# A nanobody against a RadC-like JAB domain protein

The target, a RadC-like JAB domain-containing protein from Sphingobacterium: MSHFVHTFSISSTVLTKKKEVLDYLNLRVPGILFTAIYLDDHLTYLFVKTKGRVSDLILLLLVQKGIVTQLLNSDVSNGNVDIPIIV

The starting binder, a nanobody of 117 residues: EVQLVESGGGLVQPGGSLRLSCAASGGTFSTNLMGWFRQAPGKEREFVAAIVLNTGDTAYADSVKGRFTISADNSKNTAYLQMNSLKPEDTAVYYCAKYRIRIGWDWGQGTLVTVSS

This is the structural model for those sequences.
């Protein structure tokens, strides 16, 4: 069974409400297997691994919450794609 | 490049209704996410509503829930915004938008909606 990894850049303001945002996504997006937030310098990334191709729904929900967001990639995880371990 | 053509703006009395439409064409890496933002004079552009064209999933800003309805005709790459129970605070330039991966939102030219007695 193929899984999907969706990669977003997001506003660092999410860090102050991380639990709220991640809980909201887990409630509203079917088939989330994994979420991670990665900090690199002044950039904040969100990785979401899912059973389905739901990047548009994730993006819709982030926009609704007023989170400045860019969808960078949405691709099949074939076991060769590593999600970085995050702080 | 995405071409976005909005229509349906105008002057309307409080409590009135308008229907905006936006046809999208072209563009590589387009997603199925289309929506509407608005900008009143002196304010930041704000989210109004969005729809995922192929699934019909919708989201609304709190200020318009129950009054505005977004819908789509996926076969025409067109989104519609039905605006009911309009208030003076809904006065703004309304921008159609379509999202592209790695690029973000593409914007239409905007259509003015004025709600005034």
């Amino acid at each position: 069974m193929s899984h999907f990894v969706h990669t977003f850049s997001i506003s660092s303001t999410v860090l102050t409400k991380k639990k709220e945002v991640l809980d909201y996504l887990n409630l509203r997006v079917p088939g989330i297997l994994f979420t991670a937030i990665y900090l690199d310098d002044h950039l904040t990334y969100l990785f979401v691994k899912t059973k389905g191709r739901v990047s548009d729904l994730i993006l819709l929900l982030l926009v609704q919450k007023g989170i400045v967001t860019q969808l960078l990639n949405s691709d099949v995880s074939n076991g060769n794609v590593d999600i970085p371990i995050i702080v | 490049e995405v071409q976005l053509v909005e229509s349906g703006g105008g002057l309307v009395q409080p409590g009135g209704s308008l229907r905006l439409s936006c046809a999208a064409s072209g563009g590589t890496f387009s997603t199925n996410l289309m929506g509407w933002f608005r900008q009143a004079p002196g304010k930041e552009r704000e989210f109004v509503a969005a729809i995922v064209l192929n699934t019909g999933d919708t989201a609304y800003a709190d200020s318009v829930k129950g009054r505005f309805t977004i819908s789509a005709d996926n076969s025409k790459n067109t989104a519609y915004l039905q605006m009911n129970s309009l208030k003076p605070e809904d006065t703004a330039v309304y921008y159609c938008a379509k999202y592209r991966i790695r690029i973000g939102w593409d914007w239409g030219q905007g259509t003015l909606v004025t709600v005034s007695s």

The target's site has two parts. A helical face presents hydrophobic Leu57, Leu59, Leu60 and Val63 between Asp56 and Gln64, and a strand from Thr69 to Asn73 offers backbone hydrogen bonds. The binder's CDR1 and CDR2 loops and its framework meet the helix, while CDR3 reaches both helix and strand.

Numbering is sequential along each chain, with no antibody scheme applied. Each design mutates the parent sequence, meaning the best binder so far. All structures and changes in binding here are computed predictions, not measurements.

## The loops around the helix

The p.Asn32Trp variant's predicted affinity for the target falls sharply. In CDR1, Asn32 hydrogen-bonds through its backbone to target Asp56. Tryptophan may be too bulky to leave that backbone in place, but the variant has no reliable bound model to confirm this.

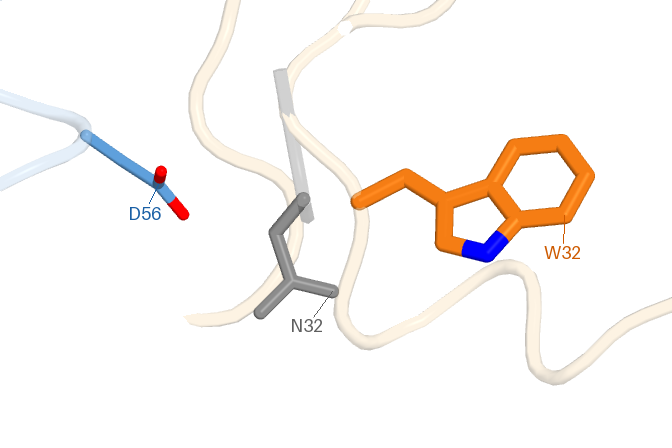
The p.Asn32Trp mutation beside target Asp56, with the old side chain gray, the new one orange and the target blue. Dashes in these pictures mark polar contacts in a single prediction; the text counts only contacts that most of the models share.

The design combining p.Leu33Trp, p.Thr58Leu and p.Tyr99Ile is expected to lose much of its affinity. Binder Leu33 rests on target Leu59 and Leu60, while binder Thr58 is peripheral. Isoleucine cannot make the side-chain hydrogen bond from binder Tyr99 to the backbone of target Leu71, though the new contacts are uncertain and no single mutation can be blamed.

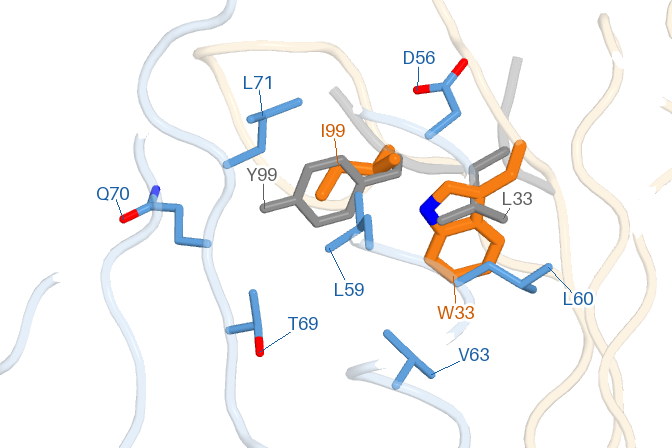
The p.Tyr99Ile and p.Leu33Trp mutations, overlaid on the parent pose near target Leu59, Leu60 and Leu71.

Together, p.Asp57Gly and p.Gly104Asn severely compromise predicted affinity. The first removes a side chain lying against target Leu57; the second adds one near target Gln70. No dependable pose emerges, and adding or removing glycine may reshape either loop.

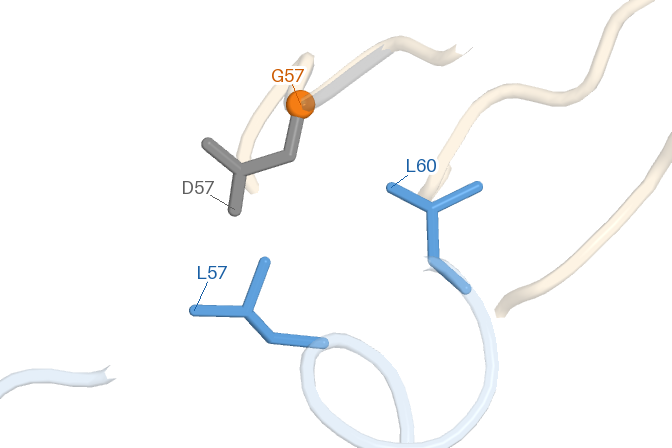
The p.Asp57Gly mutation, overlaid on the parent pose beside target Leu57 and Leu60.

Were the binder to take on p.Asn32Pro and p.Ile103Ala, the predicted result would be a large loss of binding. Binder Ile103 only grazes target Gln70. Proline restricts the backbone and lacks an amide hydrogen, so it could disturb the bond to target Asp56, but the complex is too uncertain to tell.

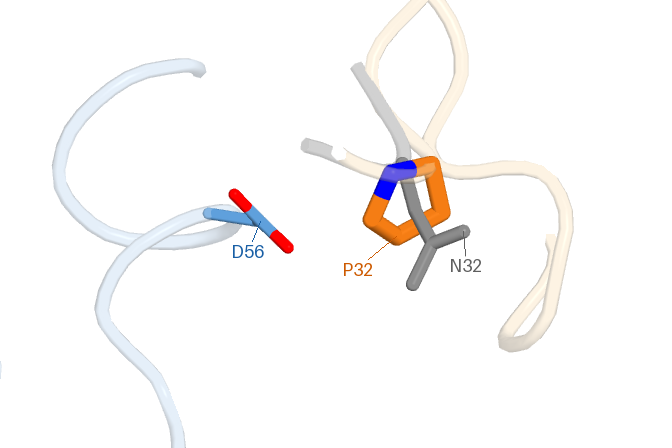
The p.Asn32Pro mutation beside target Asp56.

With p.Leu33Phe alone, computed affinity decreases steeply. Phenylalanine keeps the hydrophobic character suited to target Leu59 and Leu60, yet the variant cannot be placed with confidence. Perhaps this parent sequence cannot accommodate the ring.

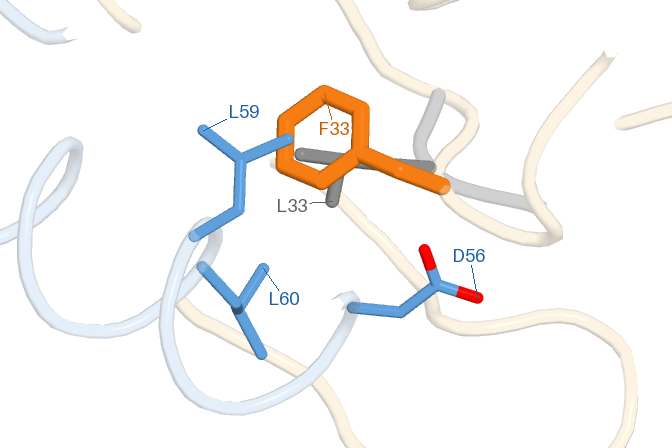
The p.Leu33Phe mutation with target Asp56, Leu59 and Leu60.

## CDR2 on the helix, CDR3 on the strand

The p.Asp57Glu and p.Arg102Lys variant is predicted to lose affinity, though less drastically. Binder Arg102 makes backbone hydrogen bonds to target Gln70 and Leu71, and its side chain bonds to the backbone of target Leu72. Both mutations conserve charge, which suggests that geometry matters, although the new contacts are unresolved.

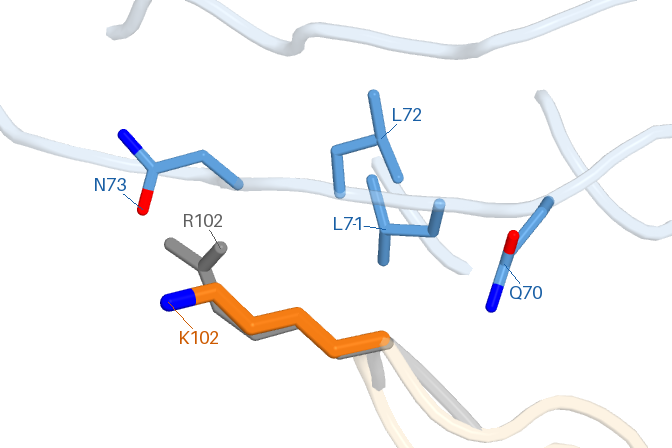
The p.Arg102Lys mutation along target Gln70 to Asn73.

The pair p.Ala50Glu and p.Ile101Gln greatly weakens modelled affinity. Binder Ala50 lies at the edge of target Leu60, and binder Ile101 leans on target Leu71. Polar replacements plausibly suit these leucines poorly, but there is no trustworthy pose to inspect.

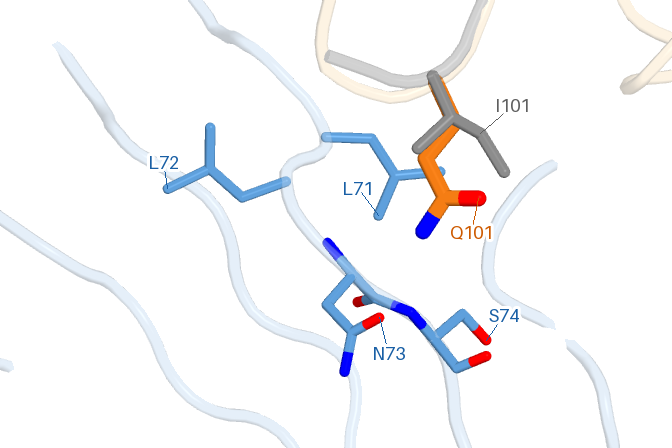
The p.Ile101Gln mutation, overlaid on the parent pose along target Leu71 to Ser74.

Adopting p.Ala59Ser and p.Arg102Met would bring a large predicted loss of binding. Serine adds a hydroxyl where alanine fits against target Leu60 and Gln64, and methionine cannot reproduce arginine's hydrogen bond to target Leu72. With the binding geometry unsettled, either could contribute.

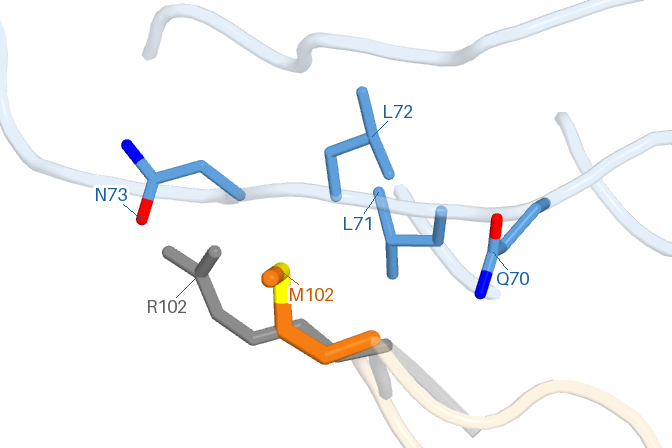
The p.Arg102Met mutation along target Gln70 to Asn73.

With p.Val52Ile, p.Tyr99Gln and p.Ile103Val, predicted affinity increases greatly. Binder Ile52 keeps valine's contacts with target Asp56 and Leu60 and also reaches Leu57. Binder Gln99 gives up tyrosine's packing on target Leu71 but hydrogen-bonds to the backbones of both Thr69 and Leu71; an amide, able to donate and accept, seems well matched to a strand edge. Binder Val103 remains peripheral.

Elsewhere, binder Thr31 and Phe37 gain contact with target Leu59 and Val63 respectively, and binder Asn32 adds a hydrogen bond to target Asp56. Binder Asp57 loses its packing, and binder Arg102 its bond to target Gln70. The three mutations cannot be credited separately, and all enter the parent sequence.

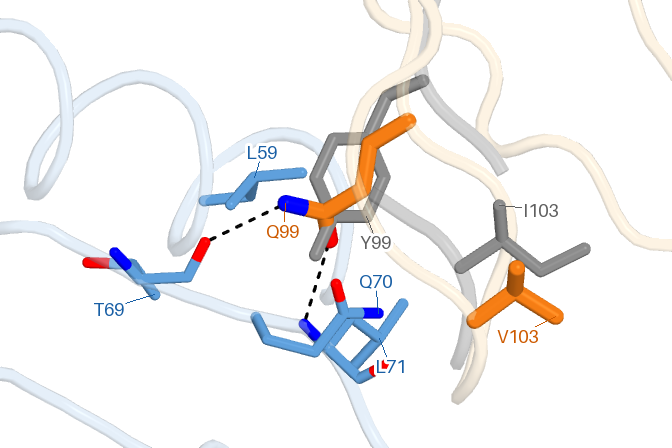
The p.Tyr99Gln and p.Ile103Val mutations with target Leu59 and Thr69 to Leu71.

The p.Ser30Thr and p.Arg102Asn variant is expected to gain affinity. Binder position 30 makes no steady contact before or after. Binder Asn102 keeps the backbone pairing with target Leu71 and lies against Leu72 instead of hydrogen-bonding to it. Binder Thr31 now touches target Leu71, and binder Trp105 bonds to the backbone of target Thr69, so the benefit may be indirect. Both mutations are carried forward.

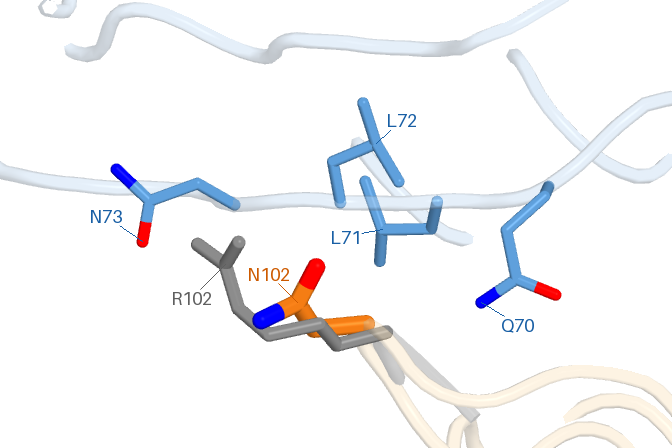
The p.Arg102Asn mutation along target Gln70 to Asn73.

## The hydrophobic face and the strand edge

The p.Leu33Phe mutation, made in this parent sequence, boosts predicted affinity and is kept. The ring retains target Leu59 and Leu60 and extends to Val63. Binder Asn32 gains packing against target Asp56, while binder Thr31 and Ile52 lose target Leu71 and Leu57 respectively. The same mutation was strongly unfavorable in the starting binder, so its effect depends on the surrounding sequence.

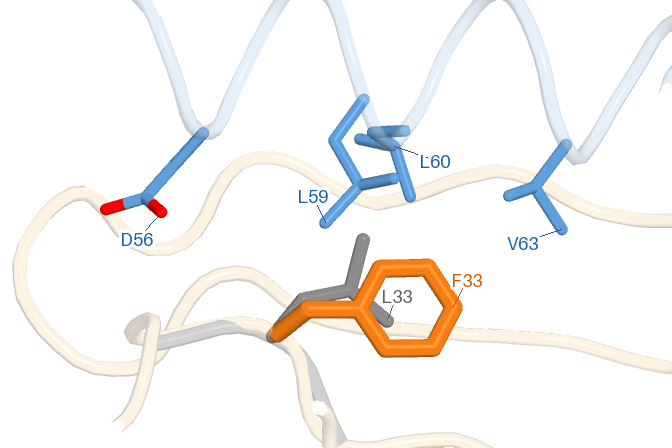
The p.Leu33Phe mutation with target Asp56, Leu59, Leu60 and Val63.

Were the binder to acquire p.Ile52His and p.Gln99Asn, predicted binding would drop sharply. Histidine brings a polar ring toward target Leu60, and asparagine may be too short to bridge target Thr69 and Leu71. Neither idea can be checked without a credible pose.

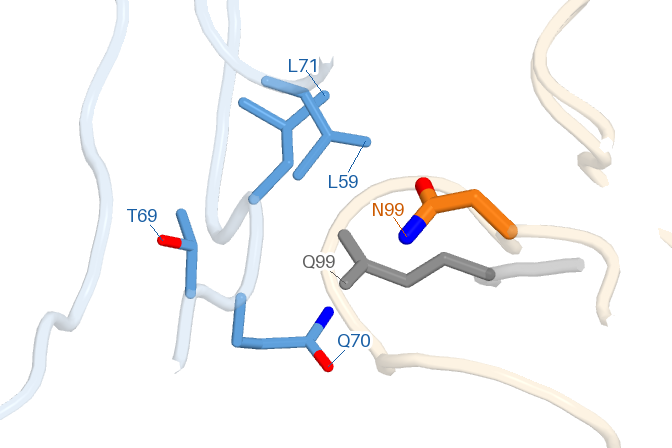
The p.Gln99Asn mutation, overlaid on the parent pose near target Leu59 and Thr69 to Leu71.

The computed affinity of the p.Thr31Gly, p.Ile101Ser and p.Asn102Pro variant decreases greatly. The first two trim side chains that cover target Leu59 and Leu71, and proline may disrupt backbone pairing with that same Leu71. Where this variant would sit is unclear.

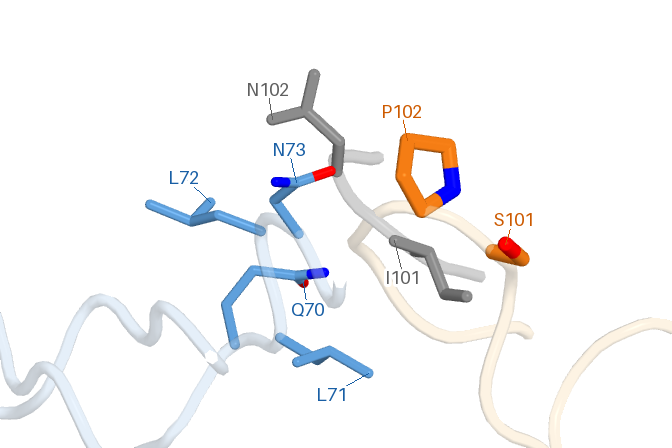
The p.Asn102Pro and p.Ile101Ser mutations, overlaid on the parent pose along target Gln70 to Asn73.

The p.Asn54Ala and p.Arg100Leu design is predicted to lose a great deal of affinity. Binder Asn54 only brushes target Asp56, and binder Arg100 bonds to target Gln70 through its backbone. These contacts do not explain the loss, and the new ones are unknown.

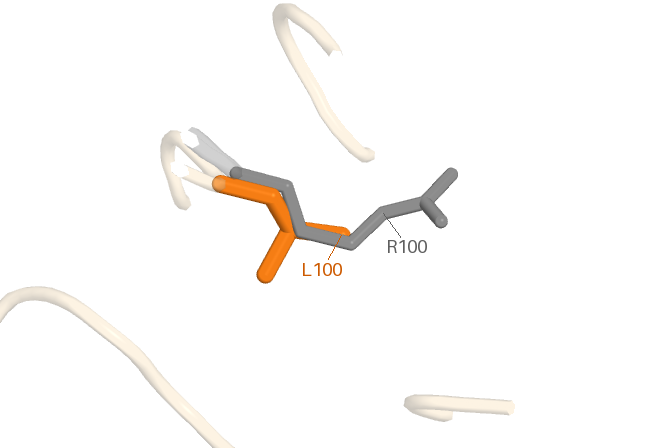
The p.Arg100Leu mutation, with no target residue near enough to draw.

## Around target Asp56, Leu59 and Gln70

Combining p.Thr31Trp with p.Asp57His severely compromises modelled affinity. Binder Thr31 sits against target Leu59, whereas binder Asp57 now only skims target Leu57 and Leu60. Tryptophan may crowd the helix, though no convincing complex is available to show it.

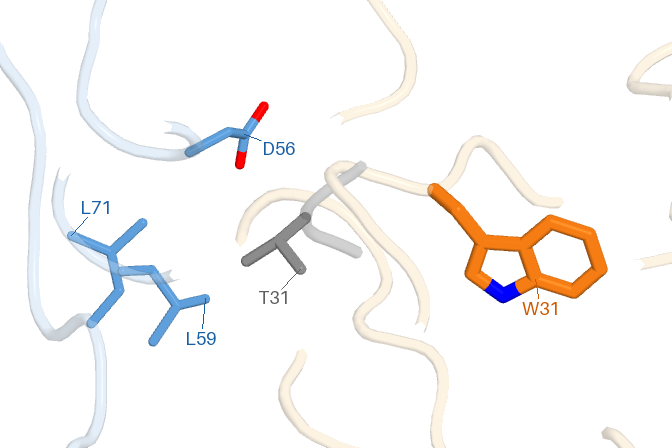
The p.Thr31Trp mutation, overlaid on the parent pose near target Asp56, Leu59 and Leu71.

Taking on p.Asn32Asp, p.Phe33Leu and p.Ile52Glu would cause a large predicted loss of binding. The design removes the ring that reaches target Val63 and puts carboxylates at two positions contacting target Asp56. Charge repulsion is a reasonable inference, although the pose is uncertain.

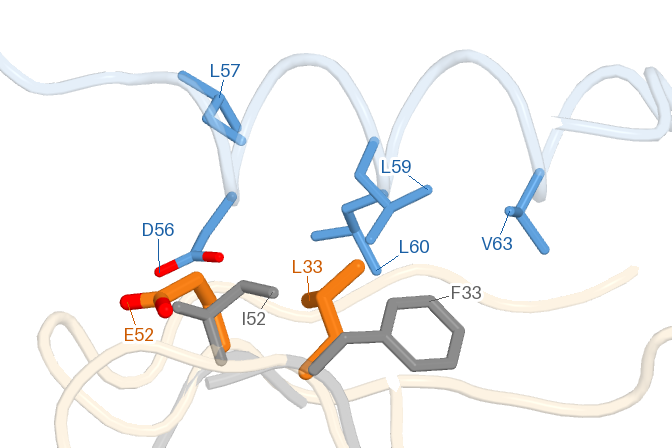
The p.Phe33Leu and p.Ile52Glu mutations, overlaid on the parent pose near target Asp56, Leu60 and Val63.

The p.Thr31Lys variant's predicted affinity falls steeply, and it has no well-defined bound position. A long, charged side chain is probably a poor substitute for compact threonine against target Leu59, even with target Asp56 nearby.

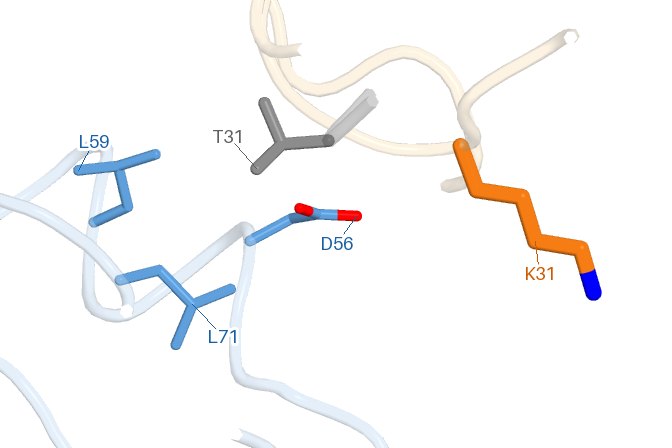
The p.Thr31Lys mutation, overlaid on the parent pose near target Asp56, Leu59 and Leu71.

The p.Gly104Ala variant is expected to lose much of its affinity. In the parent sequence, Gly104 makes a backbone hydrogen bond to target Gln70; alanine scarcely contacts that residue. Binder Asn32 also loses its packing on target Asp56. Glycine may permit a loop conformation that even a methyl group disfavors.

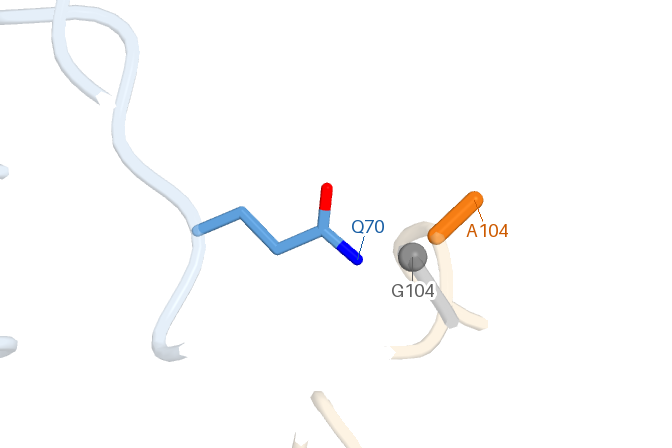
The p.Gly104Ala mutation beside target Gln70.

## The whole interface

The best design carries p.Ser30Thr, p.Leu33Phe, p.Val52Ile, p.Tyr99Gln, p.Arg102Asn and p.Ile103Val, and is predicted to bind far better than the starting nanobody, with a confidently modelled interface.

Its sequence: EVQLVESGGGLVQPGGSLRLSCAASGGTFTTNFMGWFRQAPGKEREFVAAIILNTGDTAYADSVKGRFTISADNSKNTAYLQMNSLKPEDTAVYYCAKQRINVGWDWGQGTLVTVSS

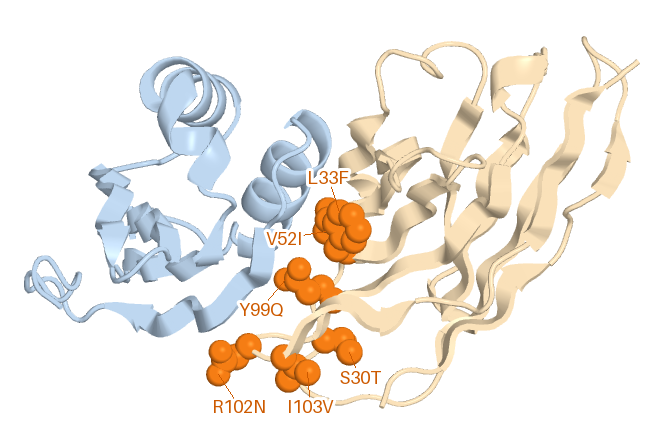
The final complex, with the target pale blue, the binder pale orange and side chains that differ from the start as orange spheres.

On the helix, the predictions favor hydrophobic cover for target Leu59, Leu60 and Val63, supplied by binder Phe33, Phe37, Phe47, Ile52 and Trp105, with compact Thr31 and Ala59 alongside. Phe33 helps only in the later sequence background. At either end, binder Asn32 hydrogen-bonds to target Asp56, and the backbone of binder Tyr60 to target Gln64.

Along the strand, they favor hydrogen bonds from the side chains of binder Gln99 and Trp105 and the backbone at binder positions 100, 102 and 104, with binder Ile101 covering target Leu71.

The clearest things to avoid in the binder are lysine at 31, tryptophan at 32 and alanine in place of Gly104. Combined mutations also argue, less directly, against proline at hydrogen-bonding backbone positions, acidic residues facing target Asp56, and polar replacements at binder positions 52 and 101.